How does an antibody grip a surface where positive charges, negative charges and greasy side chains lie side by side? Each needs a different partner, and burying a charge without one is costly. That is the problem posed by this site on a bacterial RNA-binding S4 domain-containing protein.

Target: MRLDLFLKTSRLVKQRSLAKRACDGGRVKVGGRAAKASHHVHPGERLRIAYPTKVVEVEVVEVPEGNVSRARARELYRVLSEERVDEFWPDRAR

Starting antibody Fv: VH: EVQLQQSGAELVRAGSSVKMSCKASGYTFTSYGMNWVKQRPGQGLEWIGYINPKSGNAKYNEKFKGKTTLTVDKSSSTAYMQLRSLTSEDSAVYFCARNTDGVPDFGLAYWGQGTTLTVSS VL: DISMTQGTSSLSARLGDRVTISCRASQDIEGFLNWYQQKPDGTVSLLIYYADDLESGVPSRFSGSGSGTDYSLTISTLEQEDIATYFCQQDYGFPETFGGGTKLEIK

Predicted starting complex, target first:
């Protein structure tokens, strides 16, 4: 599953277009490196997602074959950490 | 089950300091940030700040920076908030609250019962 | 700071009514909005996070909607236990801020 679709399917980002823009803007890292929206996600990978006021790190638990329920979406990853930051989503420069 | 148990009500004199506690249970303490929220009588809620229990790093609403200090004790799964130079404006109920397990984990899903602070002149 | 305005500080409705509580942000907050319920005993609970996501264990009569600056909490069929004060909160900008609250009463 592509990274942008996984972010949307897992509800870590509400829309696939926003997920793609976040990846293109360098706000999503896989294994410590900025990842393209086309990156294929695998169980055990660590995703770092920079939201407007928080950075969240998750571990991918399961990659589904398609859409899932809201409750099921929460089971696709495990939260490893969160950190409040003084950053904006999107980029400060706009 | 996630529980946040706060310390009891405090009656203190203006100009002094107070330290209140929030003991967490039912989850991995270091995996979720701890937030603190103020509610003055008959008023709304104010976010005070946040502490990452793993790193000990805290972020403060600028309004409370210099008034408050957030700390944790990992061994007892307890978060603390100290308020200094107390005035009548500090009389309020103070809540600790933990973020949701959900997506994204911004919302405050679990709340303590609150600690009532009364500052006397 | 991003200010959050709840246009109504107090609301009365009958059991079974559809109730809508509004919240407006001083700027676009991109759906980073949560709803809380505070019962008369002071107990606070999360109802809705991220504009429209229902927290686990919250009755399905609660729903959230909105985008940009304008958001709403809806109770489809008002129940006696829904007597409470409802707060919106943004966590898009630093610091997080709450609306002034809407006290819901049954008439």

Residues are numbered sequentially along each chain. All structures here are modeled, so every effect on binding is a prediction.

Q: In round 1, are heavy-chain Gly102Phe and light-chain Tyr92Trp predicted to bind worse than the running best, our starting design?

A: Yes, worse. Gly102 has no steady contact, while Tyr92 rests against target Pro52. Both changes add bulk and may crowd the interface, but the variant has no reliable pose to inspect.

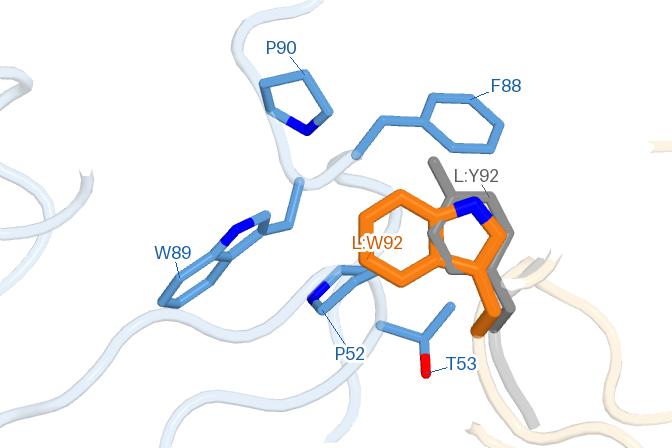
Light-chain Tyr92Trp overlaid on the earlier pose near target Pro52 and Trp89, with the old side chain gray, the new orange and target residues blue. These views use one predicted model apiece and draw its polar contacts as dashes; a bond that most other predictions lack is treated as absent in the text.

Q: Do heavy-chain Tyr32Phe and light-chain Tyr50Asp and Phe94His disrupt predicted association?

A: Yes, they do. Tyr32 and Phe94 touch little or nothing, but Tyr50 in CDR-L2 lies against target Lys14 and makes a backbone hydrogen bond with it. Losing that packing may matter, though the new pose is uncertain.

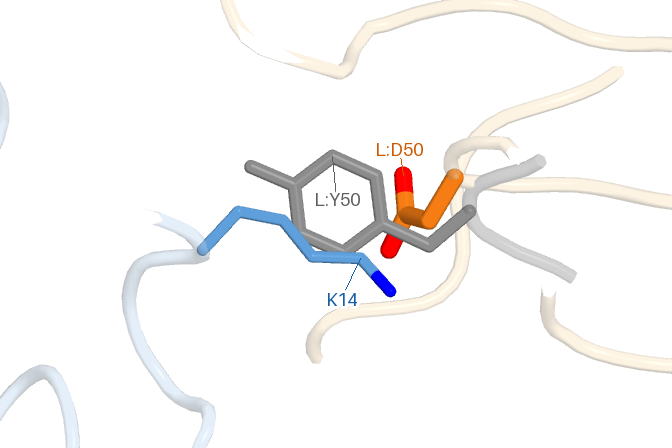
Light-chain Tyr50Asp beside target Lys14.

Q: True or false: with heavy-chain Asp101Tyr and light-chain Glu30Gln and Ser56Gly, predicted binding matches the running best?

A: False; it is worse. Only Glu30 reaches the target, grazing Trp89, and no dependable pose emerges. The contacts leave this loss unexplained.

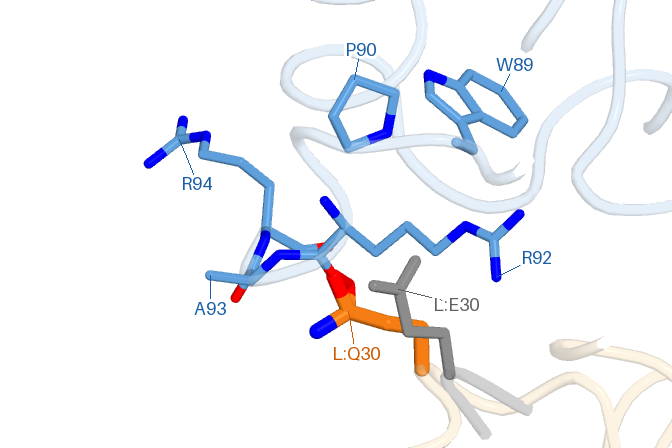
Light-chain Glu30Gln near target Trp89 and Arg92.

Q: Good or bad for predicted binding: heavy-chain Asn52His with light-chain Tyr49Glu and Tyr92Asn?

A: Bad. Three contacts are disturbed together: Asn52's hydrogen bond to target Glu83, framework Tyr49's to target Arg74, and Tyr92's packing on target Pro52. With the pose unresolved, we cannot single one out.

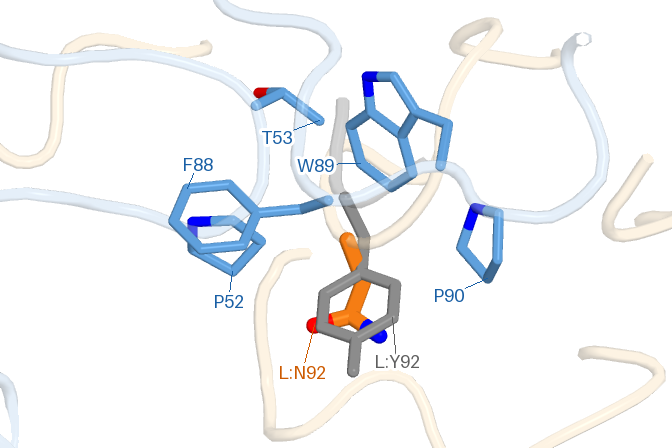
Light-chain Tyr92Asn near target Pro52 and Thr53.

Q: In round 5, is the variant with light-chain Asp52Glu and Asp53Val expected to bind worse?

A: Yes, worse. Both CDR-L2 aspartates form salt bridges with target Lys14, and Asp53 also pairs with target Arg11 and Arg70. Valine cannot balance those charges, a likely cost, although the variant cannot be placed reliably.

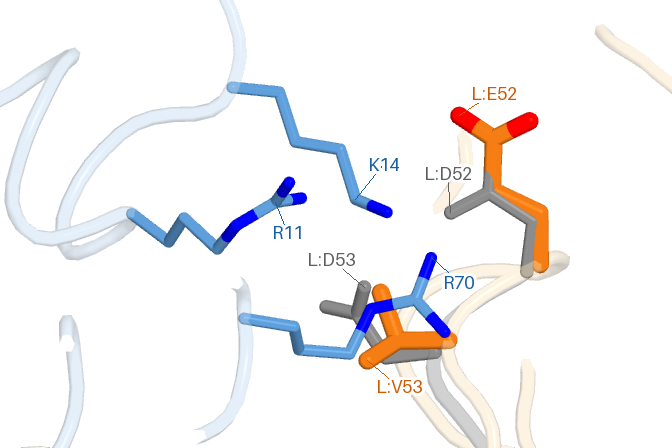
Light-chain Asp52Glu and Asp53Val overlaid on the earlier pose beside target Arg11, Lys14 and Arg70.

Q: Does light-chain Glu30Asp alone disrupt modeled association?

A: Yes. This CDR-L1 side chain only brushes target Trp89, and the change shortens it by one carbon while keeping its charge. Yet the pose becomes uncertain, for no reason the contacts reveal.

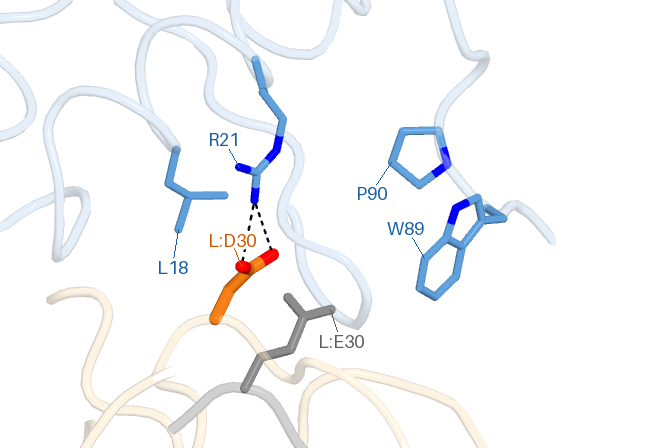
Light-chain Glu30Asp near target Arg21 and Trp89.

Q: Heavy-chain Val103Ile with light-chain Phe32Asp is predicted to bind about as well as the running best. True or false?

A: False; it binds worse. Val103 in CDR-H3 leans on target Tyr77, and Phe32 on target Tyr51. Trading an aromatic contact for a charge may be the cost, but we have two changes and no trustworthy pose.

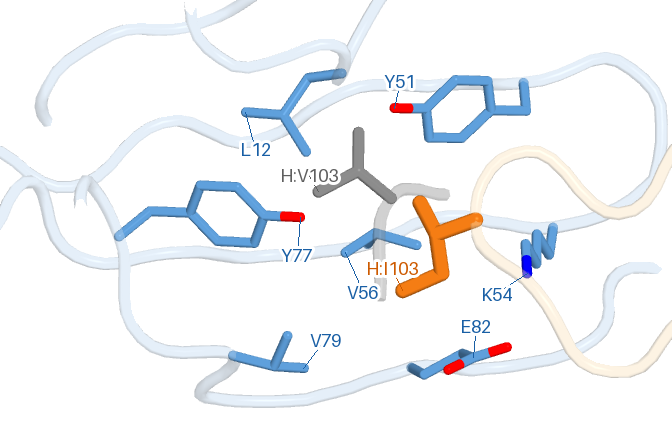
Heavy-chain Val103Ile among target Leu12, Tyr51, Val56 and Tyr77.

Q: Are light-chain Asp53Phe and Tyr92Ser good or bad for computed binding?

A: Bad, and the pose is unclear. Phenylalanine cannot replace the salt bridges to target Arg11, Lys14 and Arg70, and serine offers target Pro52 little surface. Either could be responsible, so the starting design stays.

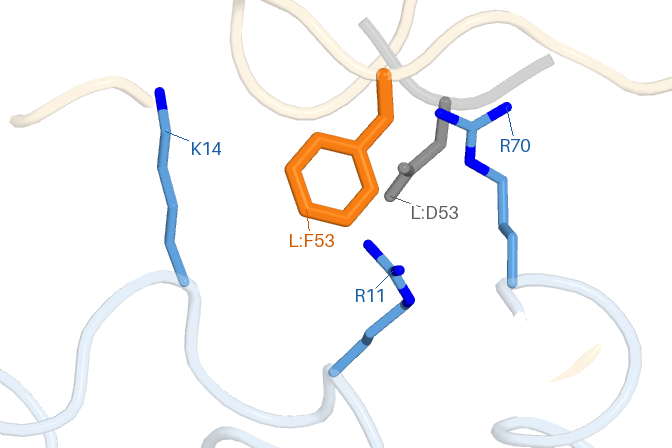
Light-chain Asp53Phe facing target Arg11, Lys14 and Arg70.

Q: In round 9, do heavy-chain Tyr32Arg and light-chain Gly31Asn make predicted binding worse?

A: No, better. Neither old residue holds a steady contact. Now Arg32 in CDR-H1 forms a salt bridge with target Glu82, Asn31 settles against target Lys14, and heavy-chain Lys59 pairs with target Asp86. Matching these charges probably helps, though the changes share the credit. This becomes the running best.

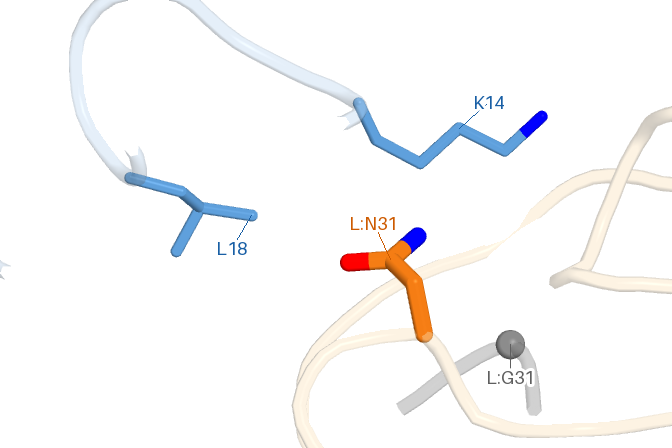
Light-chain Gly31Asn near target Lys14 and Leu18.

Q: Is predicted association disrupted by heavy-chain Tyr50Asp with light-chain Tyr50Val?

A: No, it is essentially unaffected. Asp50 in CDR-H2 keeps the tyrosine's packing on target Arg84 and adds a salt bridge. Val50, like its predecessor, touches target Lys14, and light-chain Phe94 gains contact with target Asp86. The smaller valine might offset these gains. Neither change is kept.

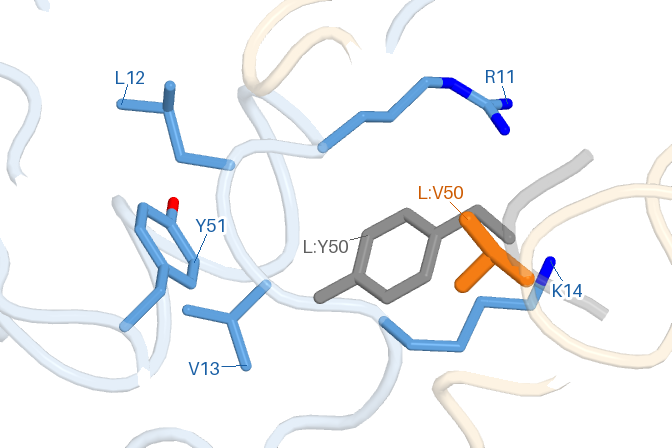
Light-chain Tyr50Val near target Leu12 and Lys14.

Q: True or false: light-chain Phe32Asp alone leaves predicted binding about equal?

A: False; it is far worse. The CDR-L1 ring covers target Tyr51 and Pro52, and without it no convincing pose appears. In this arrangement, a carboxylate seems a poor partner for those largely nonpolar surfaces.

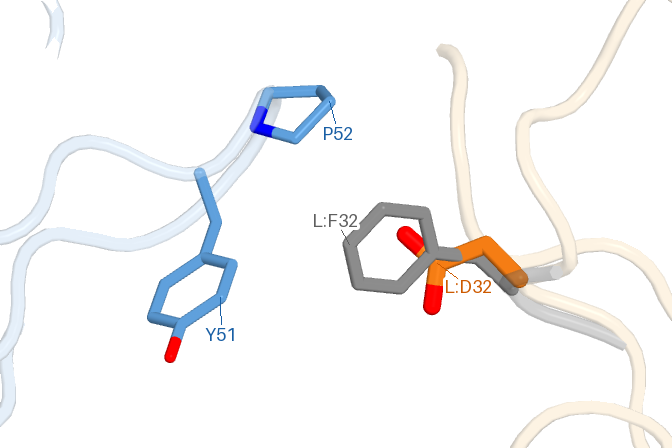
Light-chain Phe32Asp overlaid on the earlier pose beside target Tyr51 and Pro52.

Q: Good or bad for modeled binding: light-chain Tyr50Ile with Asp91Phe?

A: Very bad. Tyr50 lies along target Lys14, while Asp91 in CDR-L3 just skims target Thr53. Since round 10 tolerates the similar valine at 50, suspicion falls on the bulky Phe91, but there is no firm pose to check.

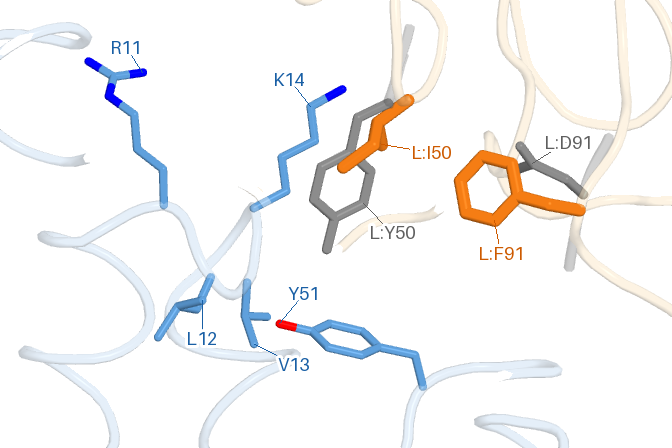
Light-chain Tyr50Ile and Asp91Phe near target Lys14 and Tyr51.

Q: In round 13, is the variant with heavy-chain Asp105Tyr and light-chain Phe32Asp and Pro95Val predicted to bind worse?

A: No, far better. Asp105 in CDR-H3 pairs with target Lys54 and makes backbone hydrogen bonds, but sits close to the like charge of target Glu82. With the changes, the pose shifts, and Glu82 gains hydrogen bonds with heavy-chain Gly33 and Tyr50. Some contacts go, including heavy-chain Lys59's with target Asp86.

The new side chains touch little: Tyr105 grazes target Lys14, Val95 brushes target Arg84 where proline had no steady contact, and Asp32 leaves target Tyr51 and Pro52 without a steady new partner. Relieving the repulsion may permit a better seating, in which Phe32 is dispensable. All three carry forward.

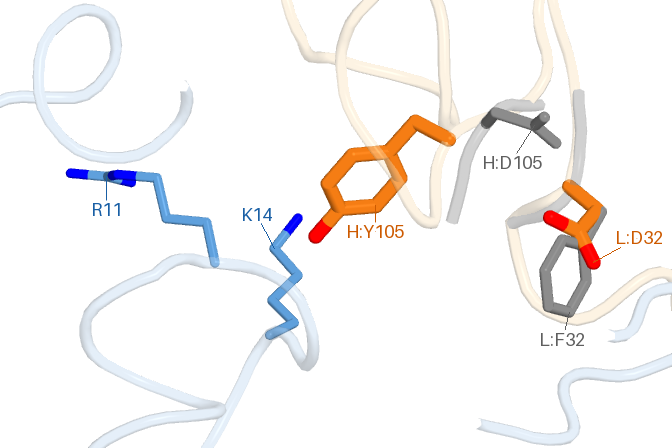
Heavy-chain Asp105Tyr and light-chain Phe32Asp, with the old binder overlaid on the new pose, and target Arg11 and Lys14.

Q: Do heavy-chain Lys59Tyr and light-chain Glu55Tyr disrupt predicted association?

A: Yes. Lys59 in CDR-H2 now has a salt bridge to target Glu83 and a hydrogen bond to target Arg84's backbone. Tyrosine touches both and hydrogen-bonds to Glu83, but lacks the charge, a plausible cause. Position 55 loses only a glancing contact with target Arg74. The running best stands.

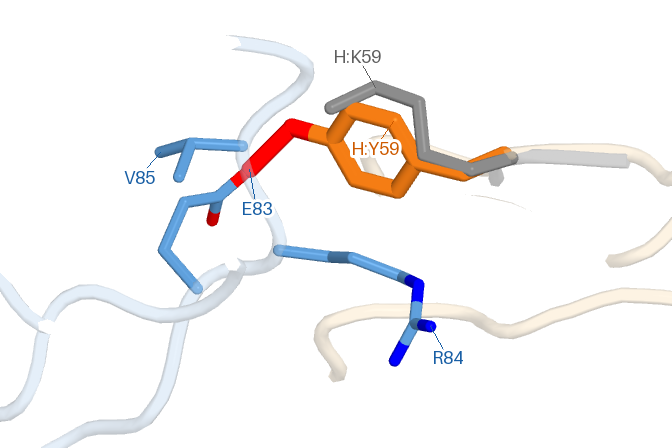
Heavy-chain Lys59Tyr beside target Glu83 and Arg84.

Q: Heavy-chain Tyr50Asp alone is expected to bind about as well as the running best. True or false?

A: False; it binds better, and is kept. Tyrosine spans target Glu82 to Arg84, hydrogen-bonding to Glu82's backbone. Aspartate touches only Arg84, but forms a salt bridge with it. That pairing apparently outweighs the losses, which include light-chain Asp91's bridge to the same arginine. Round 10's tie involves another pose and a second change.

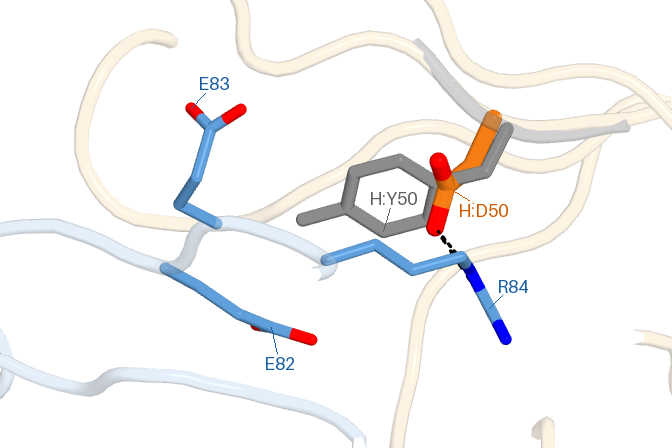
Heavy-chain Tyr50Asp beside target Glu82, Glu83 and Arg84.

Q: Good or bad for predicted binding: heavy-chain Val103Ile with light-chain Glu30Leu?

A: Good. Isoleucine keeps valine's nonpolar contacts with target Leu12, Tyr51 and Val56, though a backbone hydrogen bond to target Tyr77 goes. Leu30 lies against target Arg92, where glutamate had no steady contact, and heavy-chain Phe106 reaches target Arg94. Added packing may explain the gain, but neither change is isolated. Both join the running best.

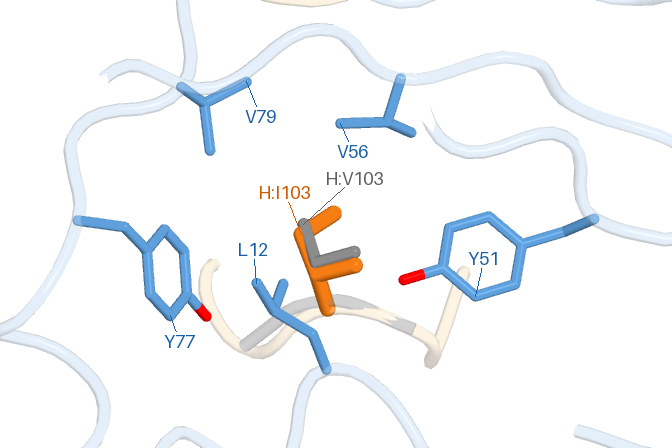
Heavy-chain Val103Ile among target Leu12, Tyr51 and Val56.

Q: Are heavy-chain Lys54Gly and Pro104Phe predicted to make binding worse?

A: Yes, far worse. Lys54 has only fleeting contacts, and glycine has no steady ones. Pro104 rests on target Tyr51 and makes a backbone hydrogen bond to target Arg94. Phenylalanine keeps Tyr51 and spreads over target Leu12 to Lys14, but that bond disappears. Arg94 also loses heavy-chain Phe106 and a salt bridge with light-chain Asp32, and target Arg92 loses light-chain Leu30. Despite new contacts elsewhere, releasing the target's tail probably costs more.

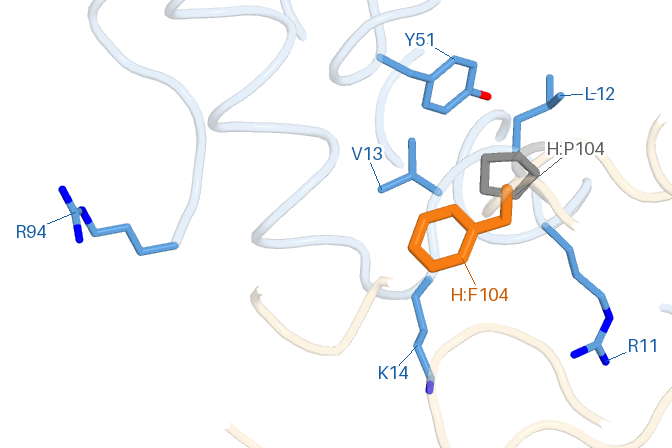
Heavy-chain Pro104Phe near target Leu12, Lys14, Tyr51 and Arg94.

The best design overall comes from round 16, with a confidently modeled interface and far better predicted binding than the start: VH: EVQLQQSGAELVRAGSSVKMSCKASGYTFTSRGMNWVKQRPGQGLEWIGDINPKSGNAKYNEKFKGKTTLTVDKSSSTAYMQLRSLTSEDSAVYFCARNTDGIPYFGLAYWGQGTTLTVSS VL: DISMTQGTSSLSARLGDRVTISCRASQDILNDLNWYQQKPDGTVSLLIYYADDLESGVPSRFSGSGSGTDYSLTISTLEQEDIATYFCQQDYGFVETFGGGTKLEIK

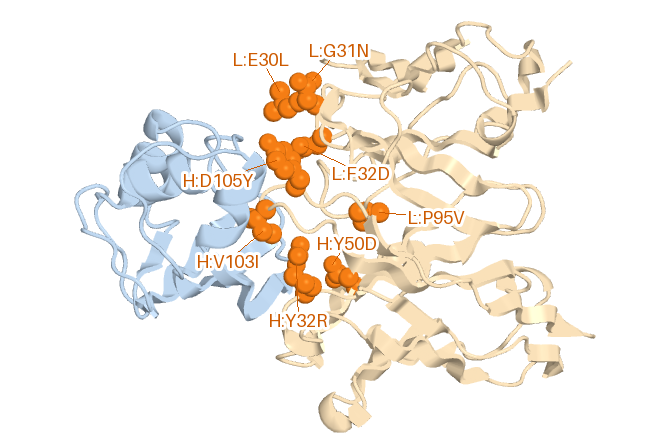
The final complex, with the target pale blue, the binder pale orange and changed side chains as orange spheres.

So what does this target want? The predictions favor matched charges along target Glu82 to Arg84: heavy-chain Arg32 for Glu82, heavy-chain Lys59 and hydrogen-bonding Asn52 for Glu83, and heavy-chain Asp50 with light-chain Glu96 for Arg84. They also favor an acid at light-chain 53, facing target Arg70.

The target's Leu12, Tyr51 and Val56 suit nonpolar partners, supplied by heavy-chain Ile103, Pro104 and Phe106. Target Lys14 takes tyrosines, at heavy-chain 105 and light-chain 50. The tail's Arg92 and Arg94 take both charge and packing, from light-chain Asp32, Leu30 and Tyr92.

The models argue against placing an acid beside target Glu82, stripping established salt bridges, or adding bulk that loosens the tail, though these lessons come from combined changes. Above all, judge a side chain within its pose: light-chain Asp32 sharply lowers predicted binding in one arrangement and pairs with two arginines in another.